Mutating a nanobody against an AsnC/Lrp ligand binding domain protein

The surface covered by this nanobody combines a loop near the target's N-terminus, the end of a helix, and neighbouring strands that run into another loop. It mixes glutamates and hydrophobic side chains with accessible backbone. The target is a transcription regulator AsnC/Lrp ligand binding domain-containing protein from Alphaproteobacteria.

Target sequence: MTNGLHRHGAFDHYAAQTTLQEISMKPIFVQLQCAPGKTYDVADAIYQTELVSELYSTSGDYDLLLKVYIEEGQDIGKFINDNIANIPGIVRSLTTLTFKAF

Starting nanobody: EVQLVESGGGVVQPGGSLRLSCAASGFIFKFRPMYWYRQAAGIERELIAAITSFNTTRYVDSVKGRFTISRDNSENTMYLQMNSLRAEDTGLYYCARQKGGNGGSGPSREFLSWGQGTLVTVSS

The two are predicted to dock like this:
């Protein structure tokens, strides 16, 4: 069901029915440093938000990497603070914006 | 668990009005674009109206001026006010939320969640 509307062929055949496109959303990446022993608790809380499309544990200075789709024009700082950074166990976060997917 | 429940469908005469509702739960409603789709018999679903998280609205030409999409973030509910209804508006109306986008590869429809639909019949 979910992939029917995006299999469009010729523009002229469906111009009136397909001129309305879905709202543009772009990915951002958020890295989280978690308090000792809290990484899995934070990951579970992130997963339960339904905000992230991908979630990984990582090596290095950060413990988790999130891929999150954000509507263009949305206040990213407020989004992160209200929905991500307030989760218990997060020490700091780093947000990476994206411009183009290849 | 994400749930979208449409209601407000029914049978109306041409020229009549209906107001559809989409009750949402299981996600942070205020941060997601929302959509109304409709499906007539024998036709694939078509996107007819969209509303951003900032209340900016878009409509397909066939409903522009007759339909109004709106949202109430405090009630986690999206609406579709349908005026001046026509026989060609008959169909099953679905709400959808966007969970991903077209900023990467792949069809954007794989990033939608759907309700069960509410039936609208316009007939005399």
């Amino acid at each position: 069901m979910t992939n029917g509307l995006h299999r469009h062929g010729a523009f002229d055949h469906y111009a009136a029915q397909t001129t309305l496109q879905e709202i543009s959303m772009k990915p951002i990446f958020v890295q989280l440093q978690c308090a000792p022993g809290k990484t899995y608790d934070v990951a579970d809380a992130i997963y339960q938000t339904e905000l992230v499309s991908e979630l990984y544990s990582t090596s290095g200075d950060y413990d988790l990497l999130l891929k999150v789709y954000i509507e263009e024009g949305q206040d990213i700082g407020k989004f992160i603070n209200d929905n991500i950074a307030n989760i218990p166990g997060i020490v700091r976060s780093l947000t990476t914006l994206t411009f183009k997917a290849f | 668990e994400v749930q979208l429940v449409e209601s407000g469908g029914g049978v109306v005469q041409p020229g009549g009005s209906l107001r559809l509702s989409c009750a949402a739960s299981g996600f942070i409603f205020k941060f997601r674009p929302m959509y109304w789709y409709r499906q007539a018999a024998g036709i694939e679903r078509e996107l007819i109206a969209a509303i951003t998280s900032f209340n900016t609205t878009r409509y397909v030409d066939s409903v522009k001026g007759r339909f109004t999409i709106s949202r109430d973030n405090s009630e986690n509910t999206m609406y579709l006010q349908m005026n001046s209804l026509r026989a060609e508006d008959t169909g099953l109306y679905y709400c959808a939320r966007q969970k991903g986008g077209n900023g990467g590869s792949g069809p954007s429809r794989e990033f939608l969640s759907w309700g069960q639909g509410t039936l609208v019949t316009v007939s005399s």

All structures and outcomes were computed, and none was checked by experiment. Residues are numbered sequentially along each chain, without an antibody numbering scheme. Target residues are identified as such, and all others belong to the binder, in its framework or its binding loops, CDR1 to CDR3. Each mutant was made from, and compared with, the best design so far.

1. The first mutant carried S108->P in CDR3, where the serine only grazed target E22. Predicted binding was on par with the starting design, which was retained. Proline made the same marginal contact, suggesting that a stiffer backbone at this peripheral position offered little.

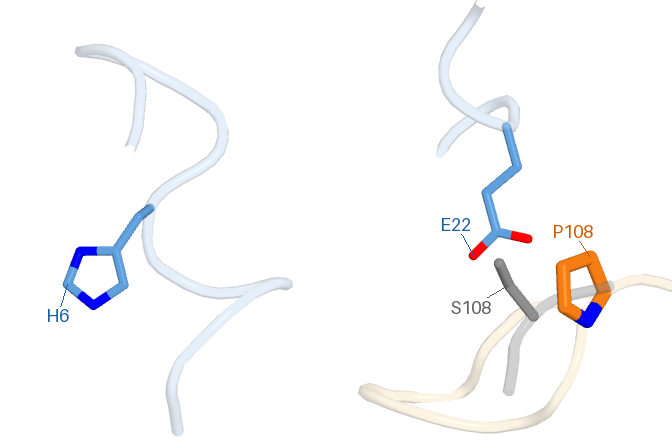
S108->P near target H6 and E22, with the old side chain in gray, the new one in orange and target residues in blue. In every panel, a dashed line is a polar contact in that particular model; the text counts only contacts that most of the models share.

2. F31->N in CDR1 was paired with R58->Q in CDR2. F31 had rested against target F79 and N83, and R58 had hydrogen-bonded to the backbone of target Q21. The change seemed to help predicted binding greatly, and both mutations were carried forward. The binder shifted, with N31 bonding to the backbone of target T49 and touching target L51, while Q58 made only glancing contacts. The asparagine amide may have anchored CDR1 at the helix end, but neither mutation can be credited alone.

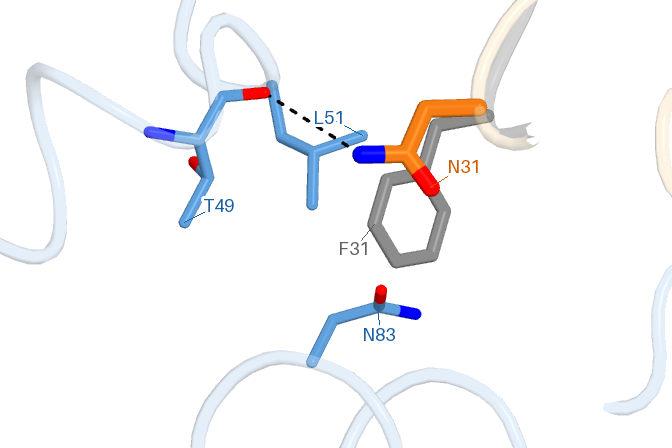
F31->N near target T49, L51 and N83, with the old binder laid onto the new pose.

3. N31->I, framework Y35->D and CDR2 F54->I came together. N31 had bonded to target T49, Y35 had lain against target E22 and I23 and bonded to the latter's backbone, and F54 had covered target E71, G73 and Q74. These mutations yielded a binder predicted to be looser, and were dropped. I31 lost the hydrogen bond, D35 had no stable contact, and I54 no longer reached target G73. A carboxylate near target E22 may also have been repelled.

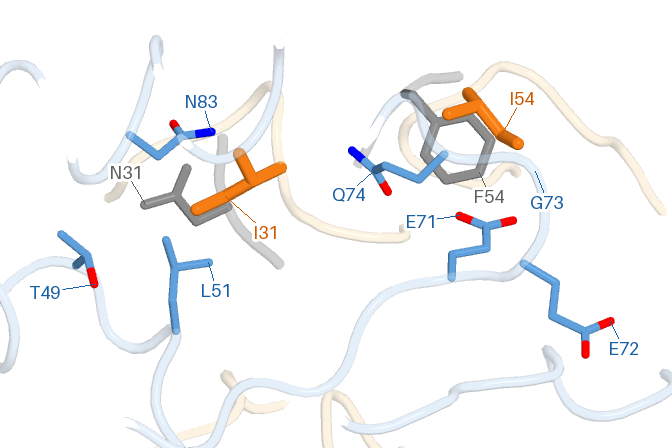
F54->I and N31->I with target residues including T49, L51, E71 and Q74.

4. Y35->N alone removed the ring that met target E22 and I23. According to the model, it likely had no effect on binding, and it was not kept. N35 only brushed target E22, but Q98 in CDR3 gained contact with that residue and a hydrogen bond to the backbone of target I23, apparently taking over the tyrosine's role.

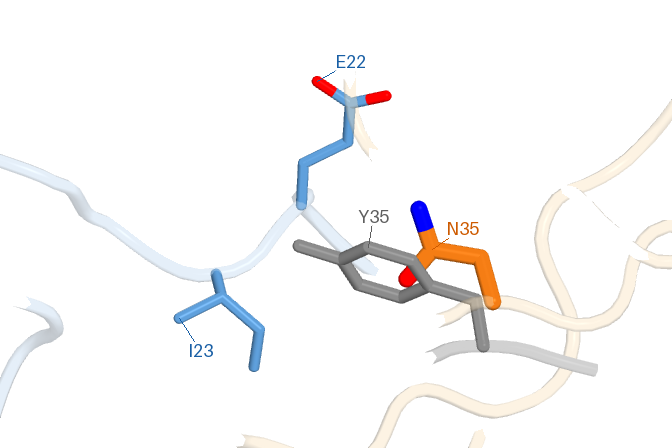
Y35->N beside target E22 and I23.

5. T52->R in CDR2 accompanied G106->Y and R109->Y in CDR3. T52 had contacted target I23, G106 had skimmed target Y69, and R109 had formed a salt bridge with target E22. Predicted binding was far looser, and the mutant was discarded. It could not be placed reliably on the target, so crowding and the loss of the charge pair remain only possible causes.

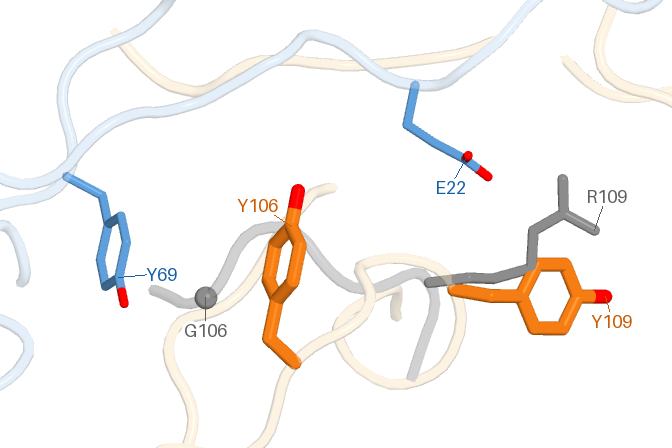
G106->Y and R109->Y near target E22 and Y69, with the mutant laid onto the earlier pose.

6. Y35->N was combined with Q58->R. Y35 had engaged target E22 and I23, whereas Q58 had hardly reached target L20, Q21 and I23. The change seemed to do nothing for predicted affinity and was not adopted. Yet R58 bonded to the backbone of target Q21 and E22 and formed a salt bridge with target E72. Added polar contacts need not bring a net gain, perhaps because they must repay the cost of displacing water.

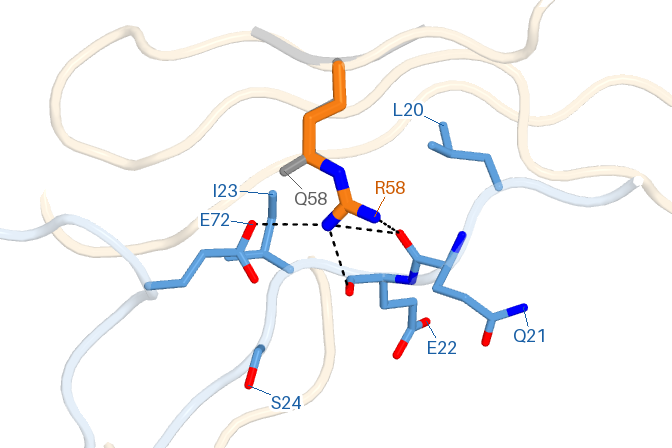
Q58->R beside target L20 to S24 and E72.

7. G101->P replaced a CDR3 glycine at the fringe of target E50, V52 and S53. Applied to this binder, it yielded tighter predicted binding and was carried forward. The proline ring settled against target S53. Because glycine is flexible and proline constrained, the mutation may also have lowered the cost of ordering the loop.

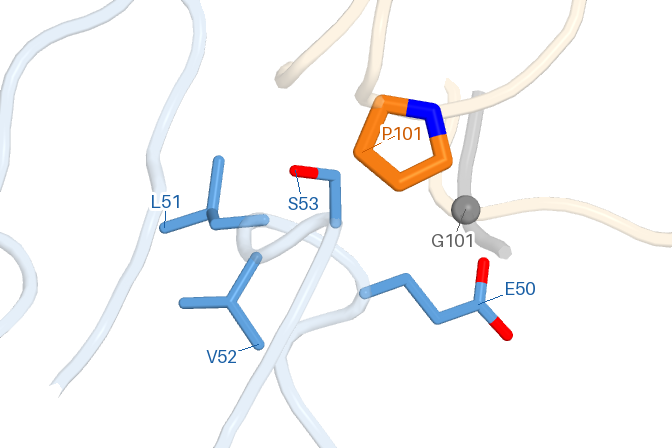
G101->P near target E50 to S53, with the old binder laid onto the new pose.

8. I28->S in CDR1 joined T52->N and F54->Q. I28 had leaned on target T49 and E50, bonding to the latter through its own backbone, while T52 had met target I23 and F54 had covered target E71, G73 and Q74. The model indicated greatly diminished binding, and the mutations were dropped. S28 lay against target L51 instead, and N52 and Q54 made only faint contacts. The more polar side chains probably gave up useful packing.

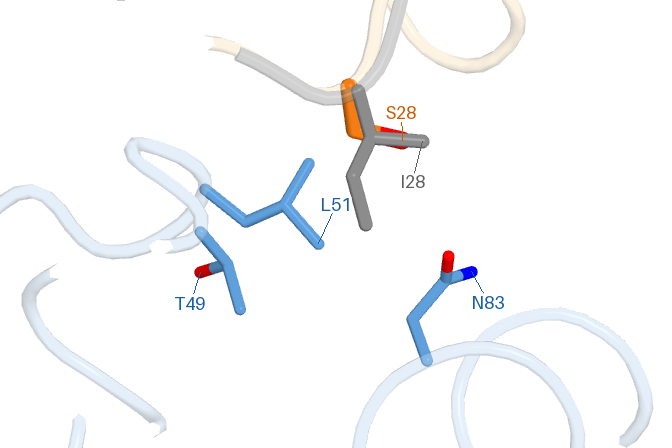
I28->S near target T49, L51 and N83, with the old binder laid onto the new pose.

9. Q58->R was tested with N102->Y and G103->L in CDR3. Q58 now rested on target L20, N102 grazed target S53, and G103 had no stable contact. The mutant was predicted to bind far more loosely and was set aside. No dependable pose emerged, so contacts could not explain the loss.

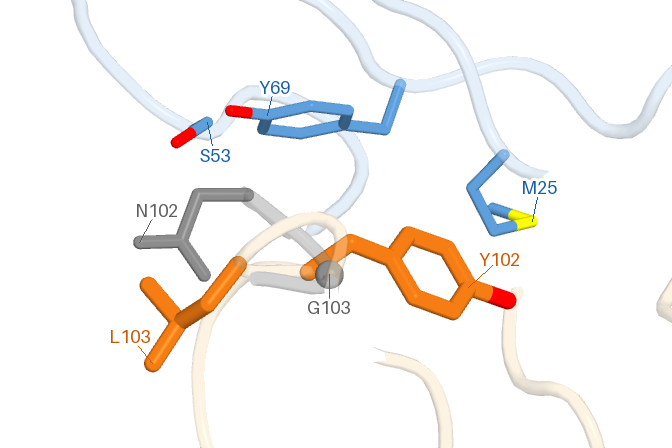
N102->Y and G103->L near target M25, S53 and Y69.

10. Q58->R alone replaced the glutamine lying against target L20. The change seemed to hurt predicted binding severely and was rejected. The binder shifted, and R58 formed a salt bridge with target E71 and a hydrogen bond to the backbone of target E72. In this background, which contained Y35 and P101, arginine may have drawn the binder into a less favorable position.

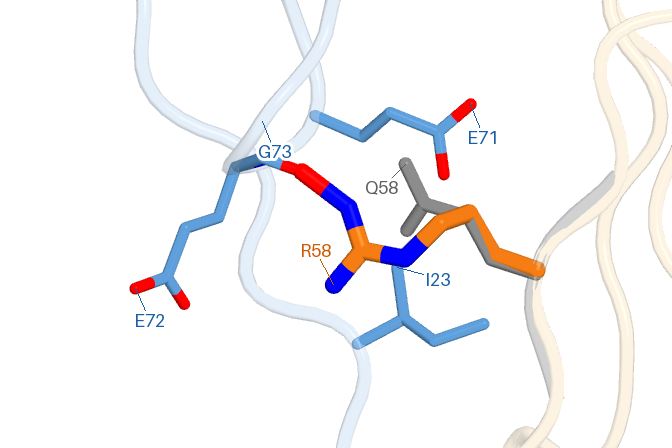
Q58->R near target I23 and E71 to G73, with the old binder laid onto the new pose.

11. Q58->R was next paired with K99->T in CDR3. Q58 had touched target L20, while K99 had no lasting partner on the target. The pair yielded a far looser binder in the prediction and was not kept. The pose was uncertain, and since Q58->R had fared badly alone, the loss could not be assigned to K99->T.

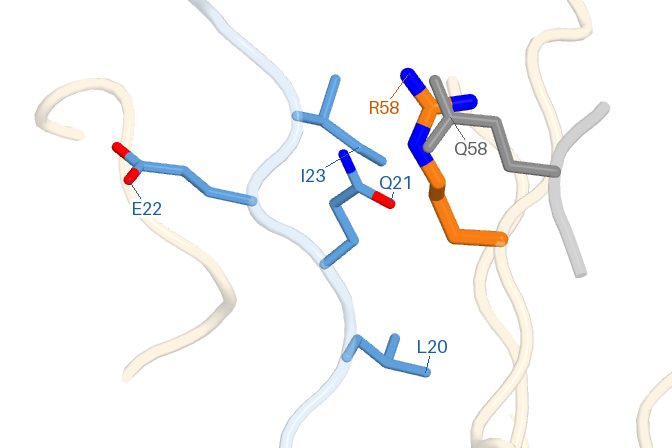
Q58->R beside target L20 to I23.

12. N31->S, Y35->F and F54->I altered the residues that bonded to the backbone of target T49 and I23 and the ring over target E71, G73 and Q74. From what the model said, they likely diminished binding greatly, and they were discarded. In a shifted pose, S31 turned to target Q74, F79 and N83. F35, lacking a hydroxyl, touched target I23 without bonding, and I54 reached only target G73. Since Y35->N had been tolerated, the missing hydroxyl alone seemed an insufficient explanation.

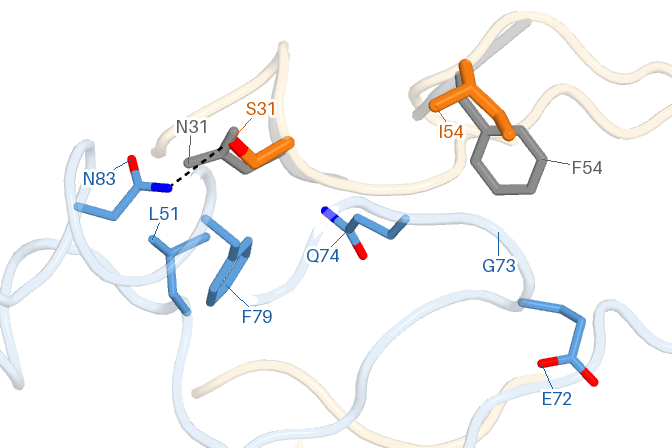
N31->S and F54->I near target G73, Q74, F79 and N83, with the old binder laid onto the new pose.

13. Y35->N and Q58->R were combined with G100->I in CDR3. Y35 had engaged target E22 and I23, Q58 had touched target L20, and G100 had no stable contact. Predicted binding was tighter, and this became the best design so far. The pose shifted, I100 packed against target Y69, and R58 bonded to the backbone of target Q21 and E22 while pairing with target E72. The new hydrophobic contact plausibly contributed, as the other two mutations had been neutral in mutant 6. That mutant lacked P101, however, so the effect of I100 was not isolated.

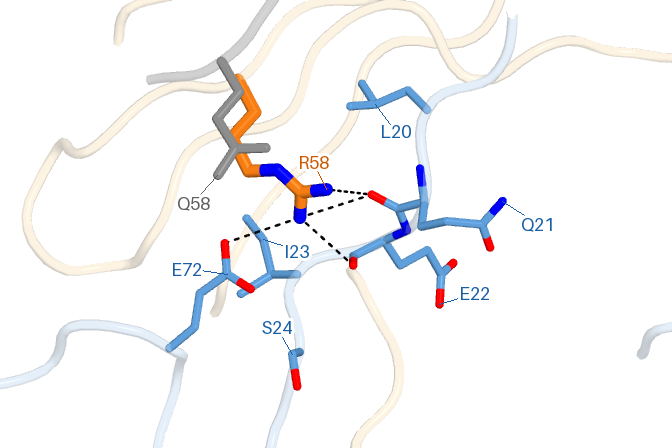
Q58->R with target L20 to S24 and E72.

14. N31->V, F54->H and I100->W came next. N31 had bonded to target T49, F54 had covered target E71, G73 and Q74, and I100 had met target Y69. The change seemed to hurt predicted binding and was dropped. W100 spread over target M25, L51, S53 and Y69, and H54 bonded to target E71 and E72. However, V31 moved to target F79 and I28 lost its hold on target E50, so losses in CDR1 may have outweighed the gains.

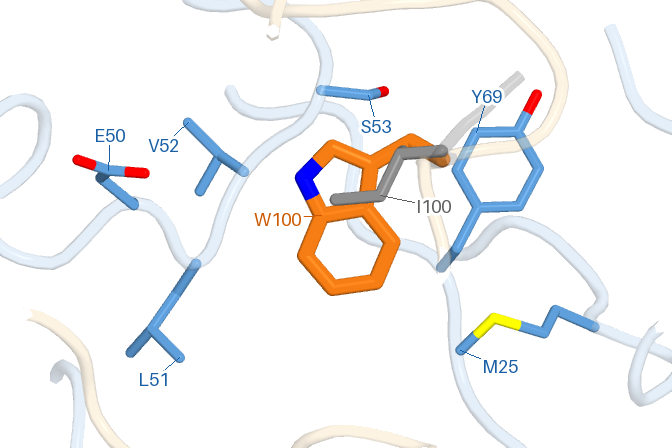
I100->W with target residues including M25, L51, S53 and Y69.

15. S53->A in the binder's CDR2 was paired with P101->F. The serine had bonded to target E71 through both backbone and side chain, and P101 now rested on target Y69. These mutations yielded far looser predicted binding and were rejected. No reliable pose was found. Alanine lacks the bonding hydroxyl and phenylalanine lacks proline's backbone constraint, so either could have been responsible.

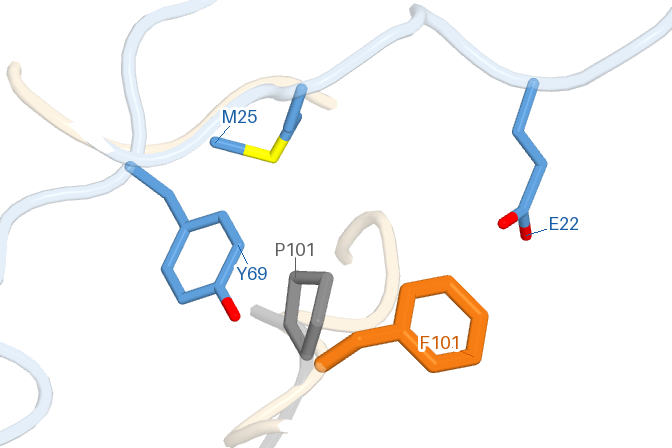
P101->F near target E22, M25 and Y69, with the mutant laid onto the earlier pose.

16. Q98->S and P101->N both altered CDR3. Q98 had lain along target E22 and I23, bonding to the latter's backbone, and P101 had contacted target Y69. The model pointed to greatly diminished binding, and neither was kept. S98 scarcely reached the target, N101 made a backbone-to-backbone bond with target M25, and the shifted binder lost its CDR1 bonds to target T49 and E50. Changes in CDR3 thus appeared to unsettle another loop.

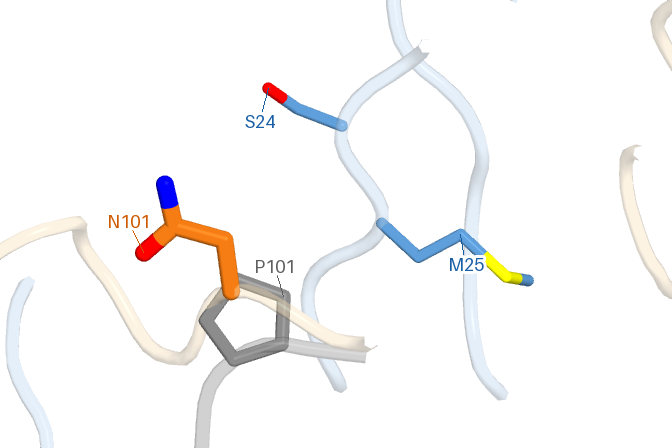
P101->N near target S24 and M25, with the old binder laid onto the new pose.

17. N31->I, N35->H and R58->V were made together. N31 had bonded to target T49, N35 had brushed target E22, and R58 had linked target L20, Q21 and E22 with target E72. Predicted binding was far looser, and the mutant was discarded. The pose changed, leaving I31 on target L51 and F79, and H35 and V58 hardly touching target I23. New salt bridges from R32 and R97 to target E50 apparently could not replace the lost polar contacts.

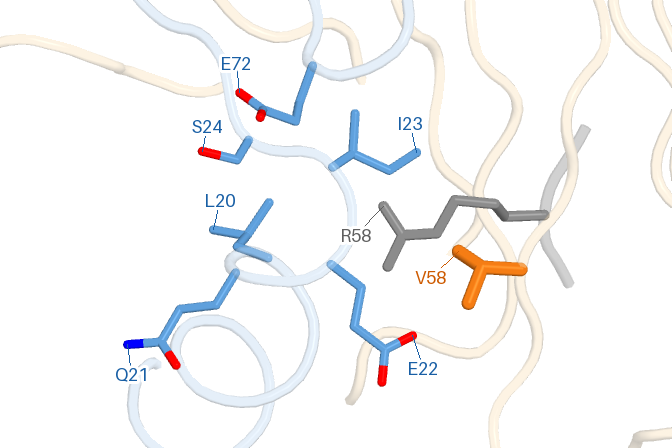
R58->V beside target L20 to S24 and E72.

18. I28->L accompanied R58->Y and Y59->D in CDR2. I28 had contacted target T49 and E50, R58 had bonded to target Q21, E22 and E72, and Y59 had grazed target L20. The change seemed to hurt predicted affinity and was not adopted. L28 and D59 kept their predecessors' contacts, whereas Y58 merely lay against target I23. Loss of the arginine's polar network was the likeliest cause, although the added negative charge may have contributed.

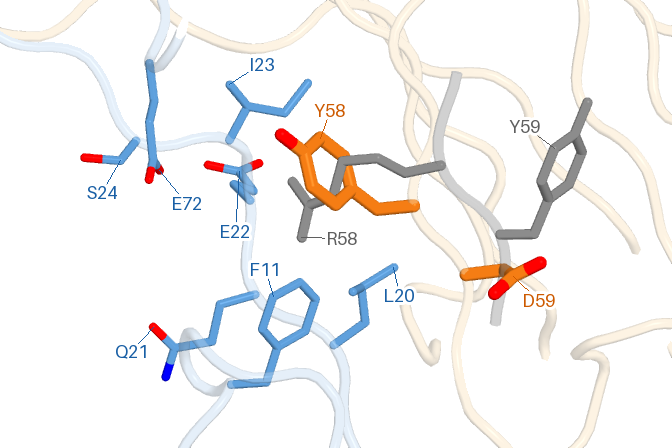
R58->Y and Y59->D near target F11, L20 to S24 and E72.

19. S53->L alone replaced the binder serine that hydrogen-bonded to target E71. According to the model, it likely diminished binding greatly, and it was rejected. L53 only skimmed target L51 and F79, the binder shifted, and framework Y37 lost its bond to target E22. A bulky nonpolar side chain seemed ill suited to a site where a small hydroxyl had met a carboxylate.

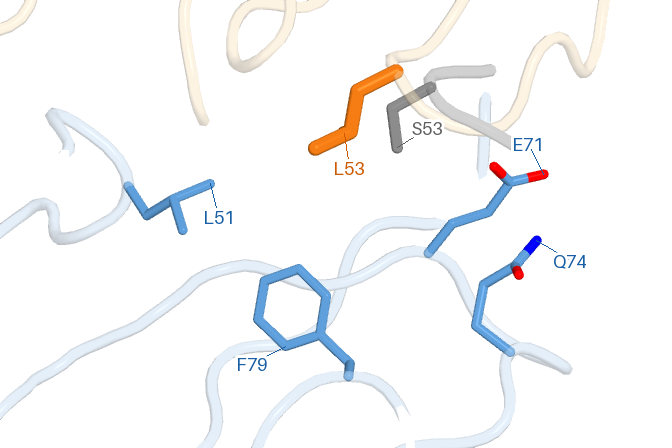
Binder S53->L near target L51, E71, Q74 and F79.

The best design overall was mutant 13, predicted to bind far better than the start. It differed from the start by F31->N, Y35->N, G100->I and G101->P, position 58 having returned to arginine.

Final nanobody: EVQLVESGGGVVQPGGSLRLSCAASGFIFKNRPMNWYRQAAGIERELIAAITSFNTTRYVDSVKGRFTISRDNSENTMYLQMNSLRAEDTGLYYCARQKIPNGGSGPSREFLSWGQGTLVTVSS

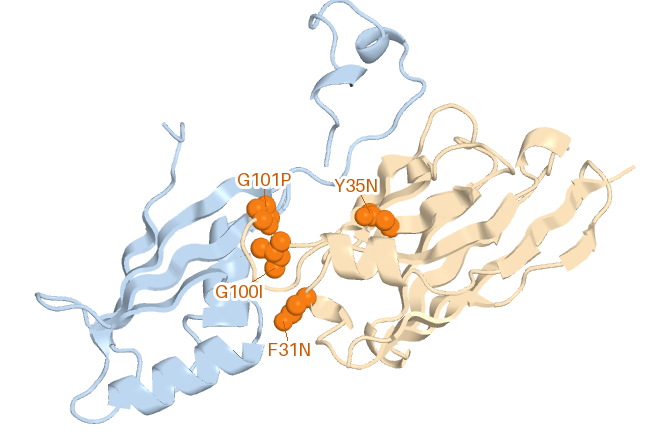
The final complex, with the target in pale blue, the binder in pale orange and side chains that differ from the start as orange spheres.

The predictions favor a binder that hydrogen-bonds to this target's exposed backbone and glutamates, with hydrophobic packing alongside. In CDR1, they favor an aliphatic residue at 28 against target T49 and E50, and asparagine at 31 for the backbone of target T49. In CDR2, they favor serine at 53 for target E71, flanked by T52 on target I23 and an aromatic F54 over target G73 and Q74. In CDR3, Q98 holds the backbone of target I23, while I100 and a rigid P101 cover target Y69. Framework Y37 and L47 add contacts around target E22. Single mutations support the choices at 53 and 101, whereas most others rest on combined mutations or modelled contacts.

Arginine at 58 can bridge the target's N-terminal loop and target E72, but its reintroduction was tolerated only alongside N35. The predictions disfavor nonpolar bulk at 53, and combinations that put hydrophobic residues at 31, make the packing positions more polar or remove P101. New contacts, even salt bridges, did not rescue mutants that loosened the hold of CDR1.